The target is a DNA-binding protein from Clostridia, or possibly one domain of it, with the sequence MNYMKTGNTYILRIDRGEDIVKAVNDFCRLENITLGSLSGLGAVDSAKLGLYSIEKQEYIVNEFEGEYEITSLIGNITTKDSIPYIHMHMTISDITGAVMGGHLSEARVAVTCEIVIRTAEGTIEREPDPVIGINMMVFPESSL

The starting binder is a nanobody of 112 residues: EVQLVESGGGLVQAGGSLRLSCVASGIDIGDYENAWYRQPPGNERDWVATINVGGTSYADSVKGRFTVSRDNAKNTLYLQMNSLEPEDTATYYCWDDHFPIWGQGTLVTVSS

In silico complex, binder last:
Amino acid sequence: MNYMKTGNTYILRIDRGEDIVKAVNDFCRLENITLGSLSGLGAVDSAKLGLYSIEKQEYIVNEFEGEYEITSLIGNITTKDSIPYIHMHMTISDITGAVMGGHLSEARVAVTCEIVIRTAEGTIEREPDPVIGINMMVFPESSL
Amino acid sequence: EVQLVESGGGLVQAGGSLRLSCVASGIDIGDYENAWYRQPPGNERDWVATINVGGTSYADSVKGRFTVSRDNAKNTLYLQMNSLEPEDTATYYCWDDHFPIWGQGTLVTVSS
Repeated sequence: MNYMKTGNTYILRIDRGEDIVKAVNDFCRLENITLGSLSGLGAVDSAKLGLYSIEKQEYIVNEFEGEYEITSLIGNITTKDSIPYIHMHMTISDITGAVMGGHLSEARVAVTCEIVIRTAEGTIEREPDPVIGINMMVFPESSL
Repeated sequence: EVQLVESGGGLVQAGGSLRLSCVASGIDIGDYENAWYRQPPGNERDWVATINVGGTSYADSVKGRFTVSRDNAKNTLYLQMNSLEPEDTATYYCWDDHFPIWGQGTLVTVSS
């Protein structure tokens, strides 16, 4: 992985064979990025994407192996227990152009993955919601 | 193929101890957040303990009695439960933040 910082913006290149989620998590921890957004594009040869079914109270995982374009990668950066917490969704397309997507759990870069991270000052902490089973953003009082 | 499997639940007398295990397959838990939750009979699910790269945290009701740990080489999450009380009776669920994902649960019954 290689990167450049300019102002409140990081430009990242994740290289072939690296995992996107691990690379972004490691990077945000190293640079202490506690609040921001990200967007990206590239190619993957392996991905695990899913969705939480409220009706079933379970997570549905879809696994992909093959040649895929990353048609969108979006996410936000907050904190949980004062460490960076990255939440990402991804859409991919196959050789026919069929599009699929979901919550990004794992994805291996096939050619390149190019990411822009835009940072902001401040923090938003997450806390567990034990009923739904997700880490929810907790906001300061609205008067702030 | 992606799953969490809990074990180690059972019947124990108050003041006793149990160790719960959760084996993960299809994912590696080492860089992610893991947690234990519990659902008492007839009640909503409650948070028990969390482990992540920053350390561990606990619900007030279990602090000093329960210890969460993990062994990344075995891909396994643990909950050591000491000084068990009847109020600790619940189904205990393993949790991982990859998706997130839940285990099936293991029943712990604490008799007085």

The site spans a target helix (V21, K22, N25, R29), strand residues including Y59, I83, Y85, H87, H103 and S105, the charged pair K80 and D81, and the stretch from P128 to N135. Numbering is sequential along each chain and follows no antibody scheme. All structures and binding effects described here are computed, not measured. Each variant is made from the best design so far, called the reference, and replacements are always in the binder.

P100R replaces a CDR3 proline that rests against target Y59 and I134. Relative to the starting design, it is predicted to make a better binder, and it is carried forward. The arginine keeps both contacts, reaches target H103 and hydrogen-bonds to Y59 and H87, suggesting that a long hydrogen-bond donor suits these polar rings.

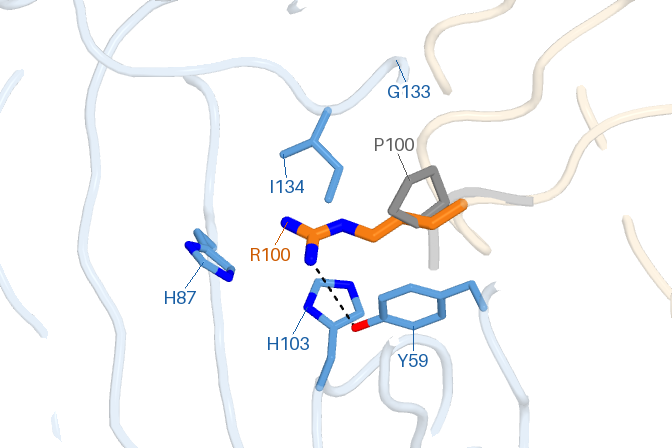
P100R, with the old side chain in gray, the new one in orange and target Y59, H87, H103 and I134 in blue. Dashes in these pictures mark polar contacts in a single prediction; some don't hold up in repeat predictions, and the text doesn't count them.

D97I replaces a CDR3 aspartate hydrogen-bonded to target Y85 and N135. The prediction flags a large affinity loss. No reliable pose emerges, but isoleucine cannot make those side-chain bonds, which may account for the loss.

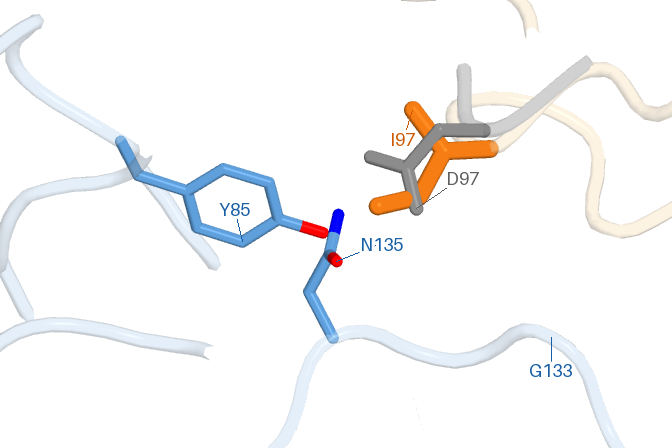
D97I laid onto the reference pose, near target Y85, G133 and N135.

G26D/W95S/H98Y changes a CDR1 glycine grazing target K48, a CDR3 tryptophan on target G133 and I134, and a CDR3 histidine bonded to target S105. With these replacements, binding is expected to go down. S95 has no stable contact, Y98 reaches target V21, Y85 and I86, and the pose shifts, separating binder D97 from target Y85. No replacement can be blamed individually.

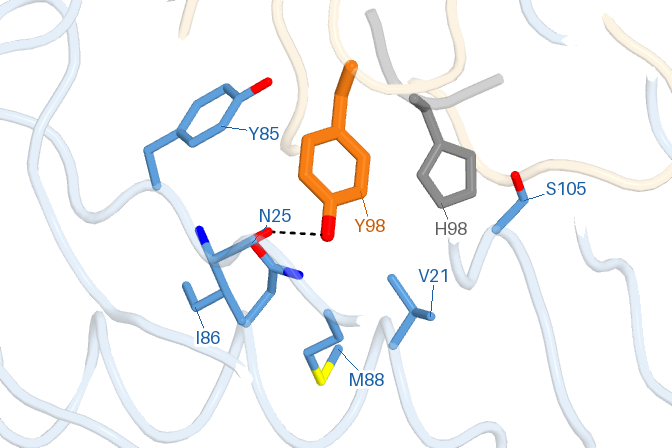
H98Y with target V21, Y85, I86 and S105.

Y32M/V53M/D97N alters a CDR1 tyrosine skimming the target helix, a CDR2 valine against target R29 and I83, and the aspartate bonded to target Y85 and N135. The variant's predicted affinity sinks far below the reference. It has no dependable pose; losing the aspartate is a plausible cause, though not an isolated one.

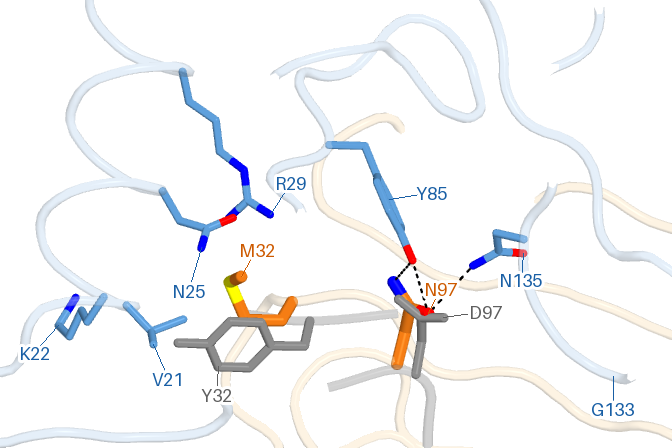
D97N and Y32M with target V21, K22, N25, Y85 and N135.

H98N replaces the histidine that lies on target S105 and bonds to its backbone. Introducing it increases modelled affinity, and the variant becomes the reference. Asparagine retains these contacts and restores a bond from its own backbone to target H103, lost when P100R was introduced. It may let the loop settle more favorably.

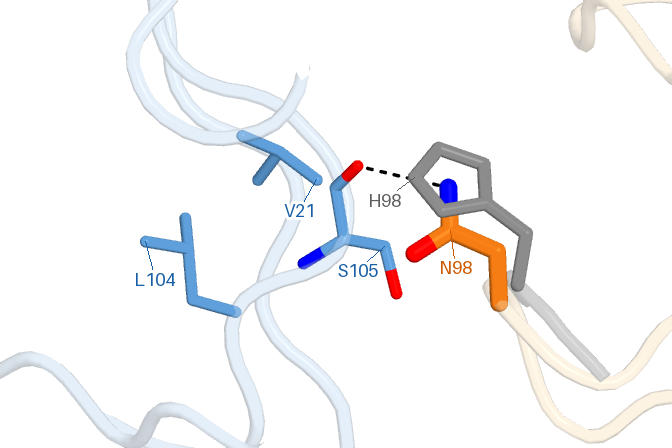
H98N with target V21, L104 and S105.

N98R exchanges that asparagine, bonded to target H103 and S105, for a long cation. The computed stability of the complex is about unchanged, so the reference keeps asparagine. Arginine preserves the bonds made by the binder's backbone and trades a side-chain bond for packing against target V21, apparently an even exchange.

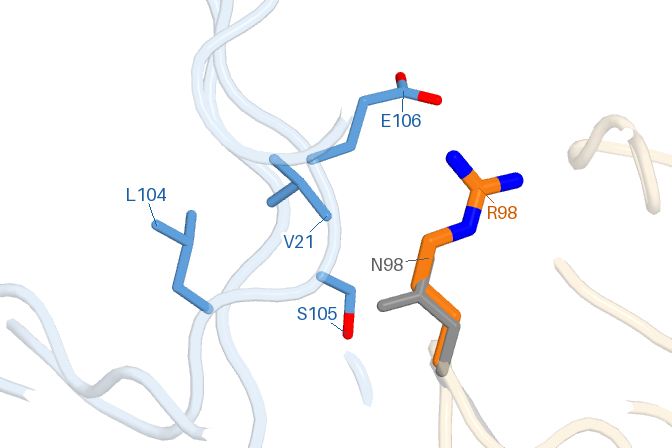
N98R with target V21, L104, S105 and E106.

G54S adds a side chain where CDR2 just brushes target I83. The result is predicted to bind about as well as the reference and is not retained. Serine settles against I83, a contact that seems to add little.

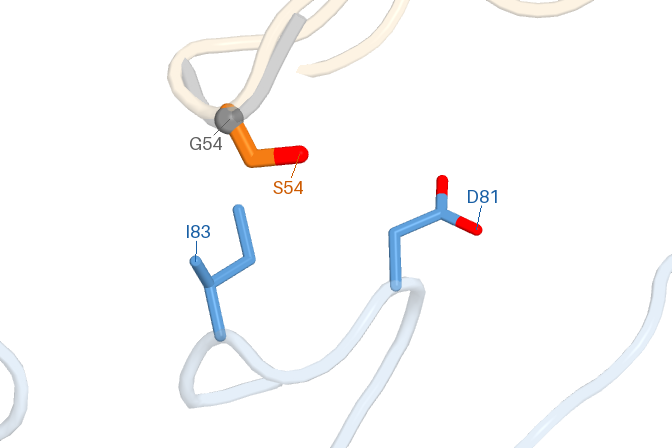
G54S with target D81 and I83.

F99K replaces a CDR3 ring lying against target K48, V61 and S105. A large drop in affinity is predicted. Lysine forms a salt bridge with target E106 and a bond to the S105 backbone, while binder N98 loses its backbone bond to S105. The new polar contacts probably cannot repay the lost aromatic packing.

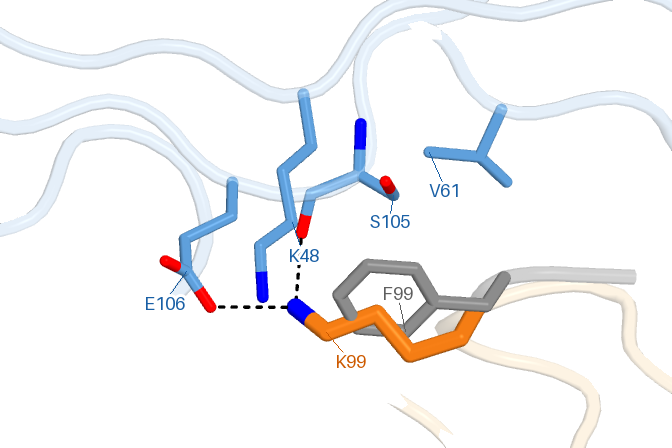
F99K with target K48, V61, S105 and E106.

D97G removes the side chain that bonds to target Y85 and N135. Binding is expected to fall steeply. No trustworthy pose is found. Since glycine and bulky isoleucine both fare badly, the missing carboxylate is a likelier cause than crowding.

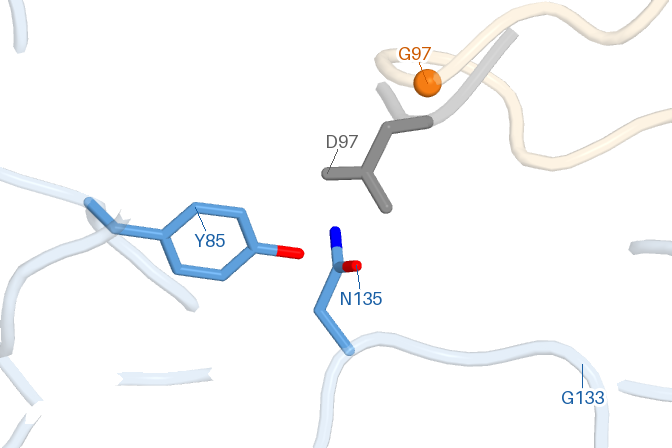
D97G with target Y85, G133 and N135.

Y32R/R100Y/I101F changes the tyrosine now on target V21 and N25, the arginine bonded to target Y59 and H87, and a CDR3 isoleucine grazing target Y59 and V61. Predicted affinity ends far below the reference. Without a reliable pose, the loss cannot be traced to particular contacts.

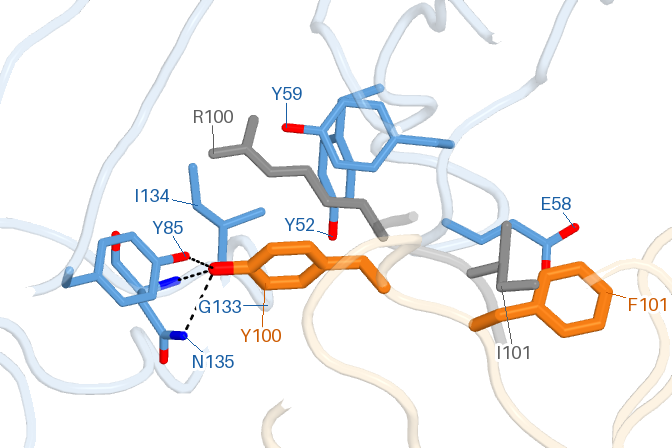
R100Y and I101F with target Y52, E58, Y59 and I134.

D31R/G54T/W95F reverses a CDR1 charge paired with target K22, enlarges the glycine near target I83 and shrinks the ring on target G133 and I134. Together they greatly decrease computed affinity. The pose is uncertain; repulsion from K22 could contribute, but is not tested separately.

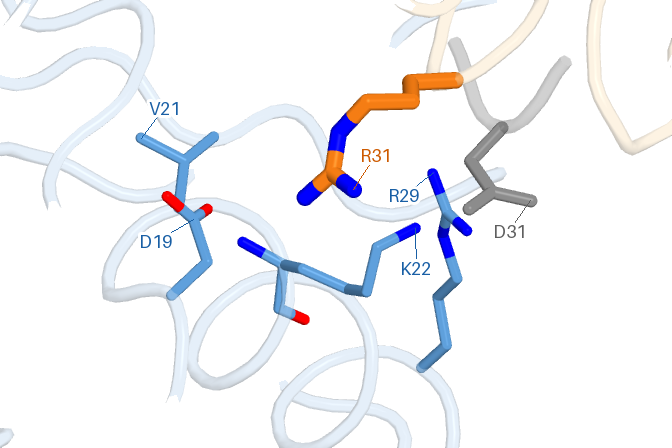
D31R laid onto the reference pose, near target D19, V21, K22 and R29.

V53W/W95H/N98R replaces the valine on target R29 and I83, the tryptophan on target G133 and I134, and the asparagine bonded to target H103 and S105. The combination is predicted to stabilize the complex and becomes the reference. W53 keeps the valine's partners, H95 bonds to the G133 backbone, R98 reaches target V21, and binder D31 gains a salt bridge with R29. N98R alone was neutral, so the gain probably involves one or both of the other replacements.

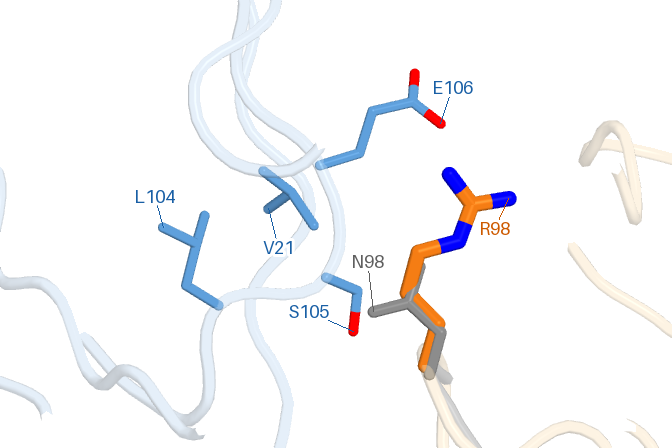
N98R in the combined variant, with target V21, L104, S105 and E106.

N52V replaces a CDR2 asparagine that bonds to target D81 and leans on I83. Relative to the reference, it makes a much poorer binder in the prediction. Valine loses the bond and scarcely reaches I83, suggesting that a polar side chain is needed here.

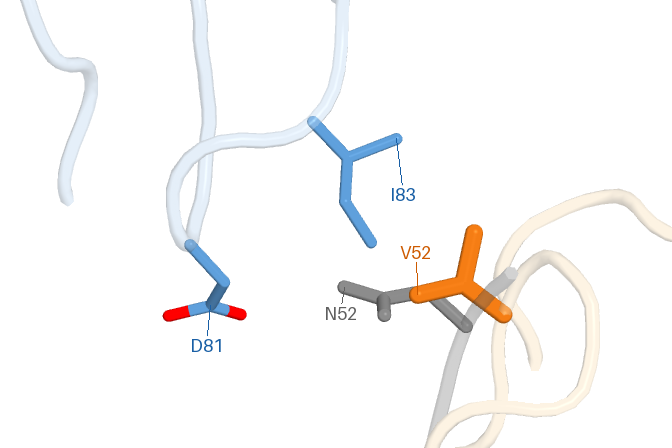
N52V with target D81 and I83.

R98H returns to histidine where arginine contacts target V21, H103 and S105. The prediction signals a large affinity loss. The pose shifts, and although histidine still touches S105, the V21 packing and the backbone bond to H103 disappear. Asparagine and arginine both support that bond, which may explain their advantage once binder R100 is present.

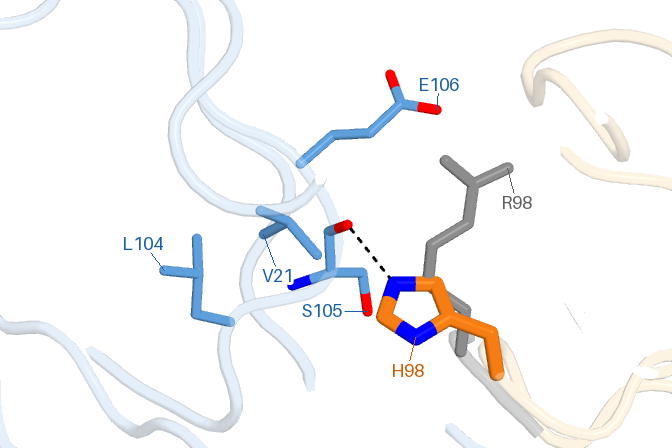
R98H with target V21, L104, S105 and E106.

G26S replaces the glycine whose backbone bonds to target K48. With serine here, modelled binding goes down sharply. The bond survives, while binder W47 and F99 lose contact with target P128 and E106, respectively. The local contacts do not explain so large an effect.

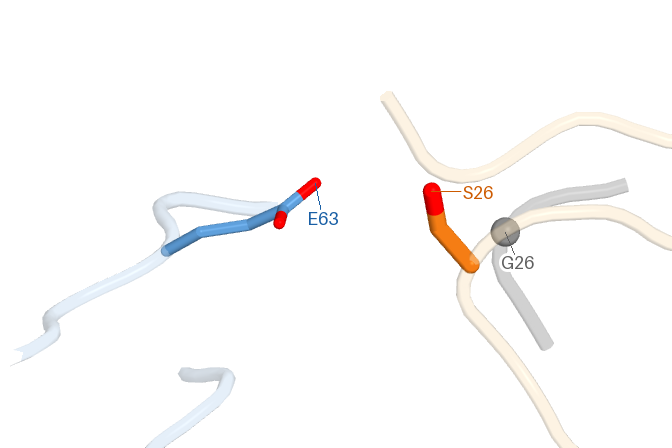
G26S with target E63.

T50R lengthens a CDR2 residue in marginal contact with target K80 and D81. The variant's expected affinity drops far below the reference. Arginine pairs with D81 but also approaches the positive K80, and framework contacts with target P128 and P130 are lost. These costs may outweigh the salt bridge.

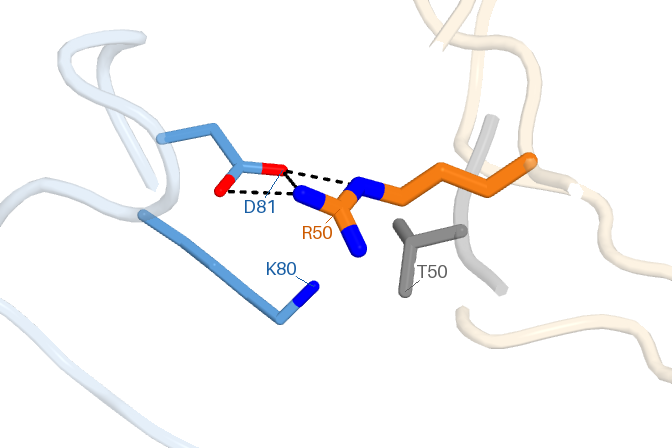
T50R with target K80 and D81.

S57D replaces a CDR2 serine lightly touching target D81. Introducing it strongly decreases predicted affinity. No pose can be assigned with confidence, though repulsion between the two aspartates is a reasonable guess.

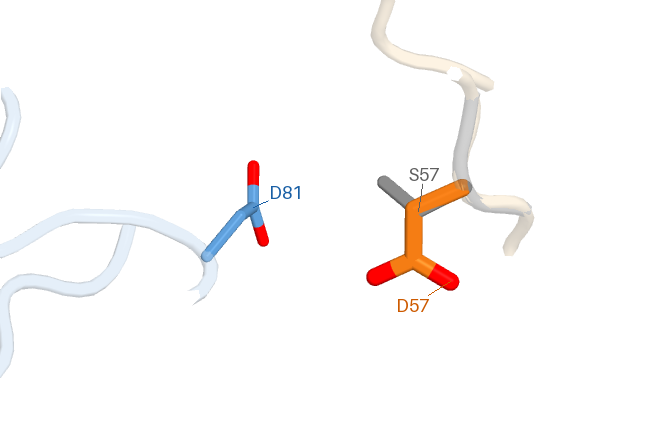
S57D laid onto the reference pose, near target D81.

R100K keeps the charge of the arginine that bonds to target H87 and lies against Y59, H103 and I134. It greatly destabilizes the modelled complex. Lysine lies along target Y52, E58 and Y59, abandoning the other partners. Arginine's flat, hydrogen-bonding guanidinium group therefore seems to matter beyond its charge.

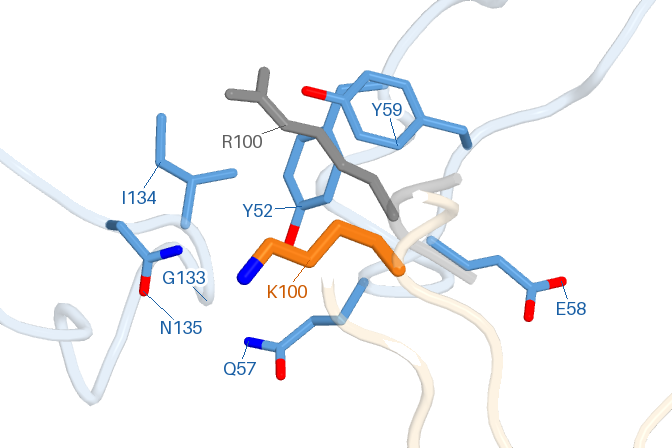
R100K with target Y52, E58, Y59 and I134.

The best design overall carries V53W/W95H/H98R/P100R. It is predicted to bind far better than the starting nanobody, with moderate confidence in the interface. Its sequence is EVQLVESGGGLVQAGGSLRLSCVASGIDIGDYENAWYRQPPGNERDWVATINWGGTSYADSVKGRFTVSRDNAKNTLYLQMNSLEPEDTATYYCHDDRFRIWGQGTLVTVSS

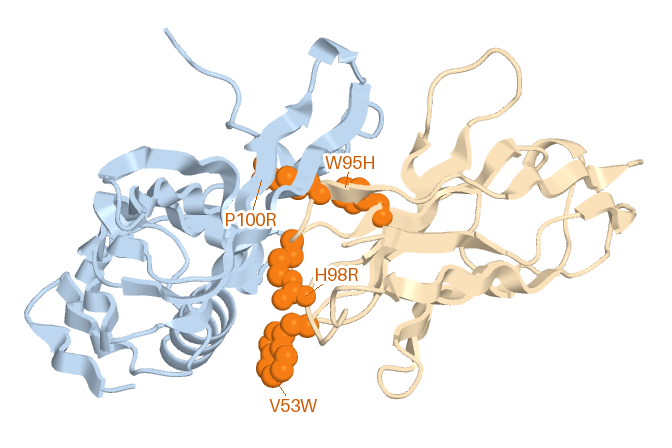
The final complex, with the target in pale blue, the binder in pale orange and side chains that differ from the start as orange spheres.

The predictions favor an interface centered on CDR3: aspartate at 97 for target Y85 and N135, arginine or asparagine at 98 beside target H103 and S105, phenylalanine at 99 against target K48 and V61, and arginine at 100 reaching target H87. Elsewhere in the binder, they favor keeping G26 and the N52 bond to target D81. Tryptophan at 53 and histidine at 95 are supported only as a set with R98. They disfavor stripping hydrogen-bonding groups from positions 52 and 97, putting histidine at 98 or lysine at 99 or 100, and adding arginine at 50 or aspartate at 57, where the adjacent target K80 and D81 can present a like charge to either sign.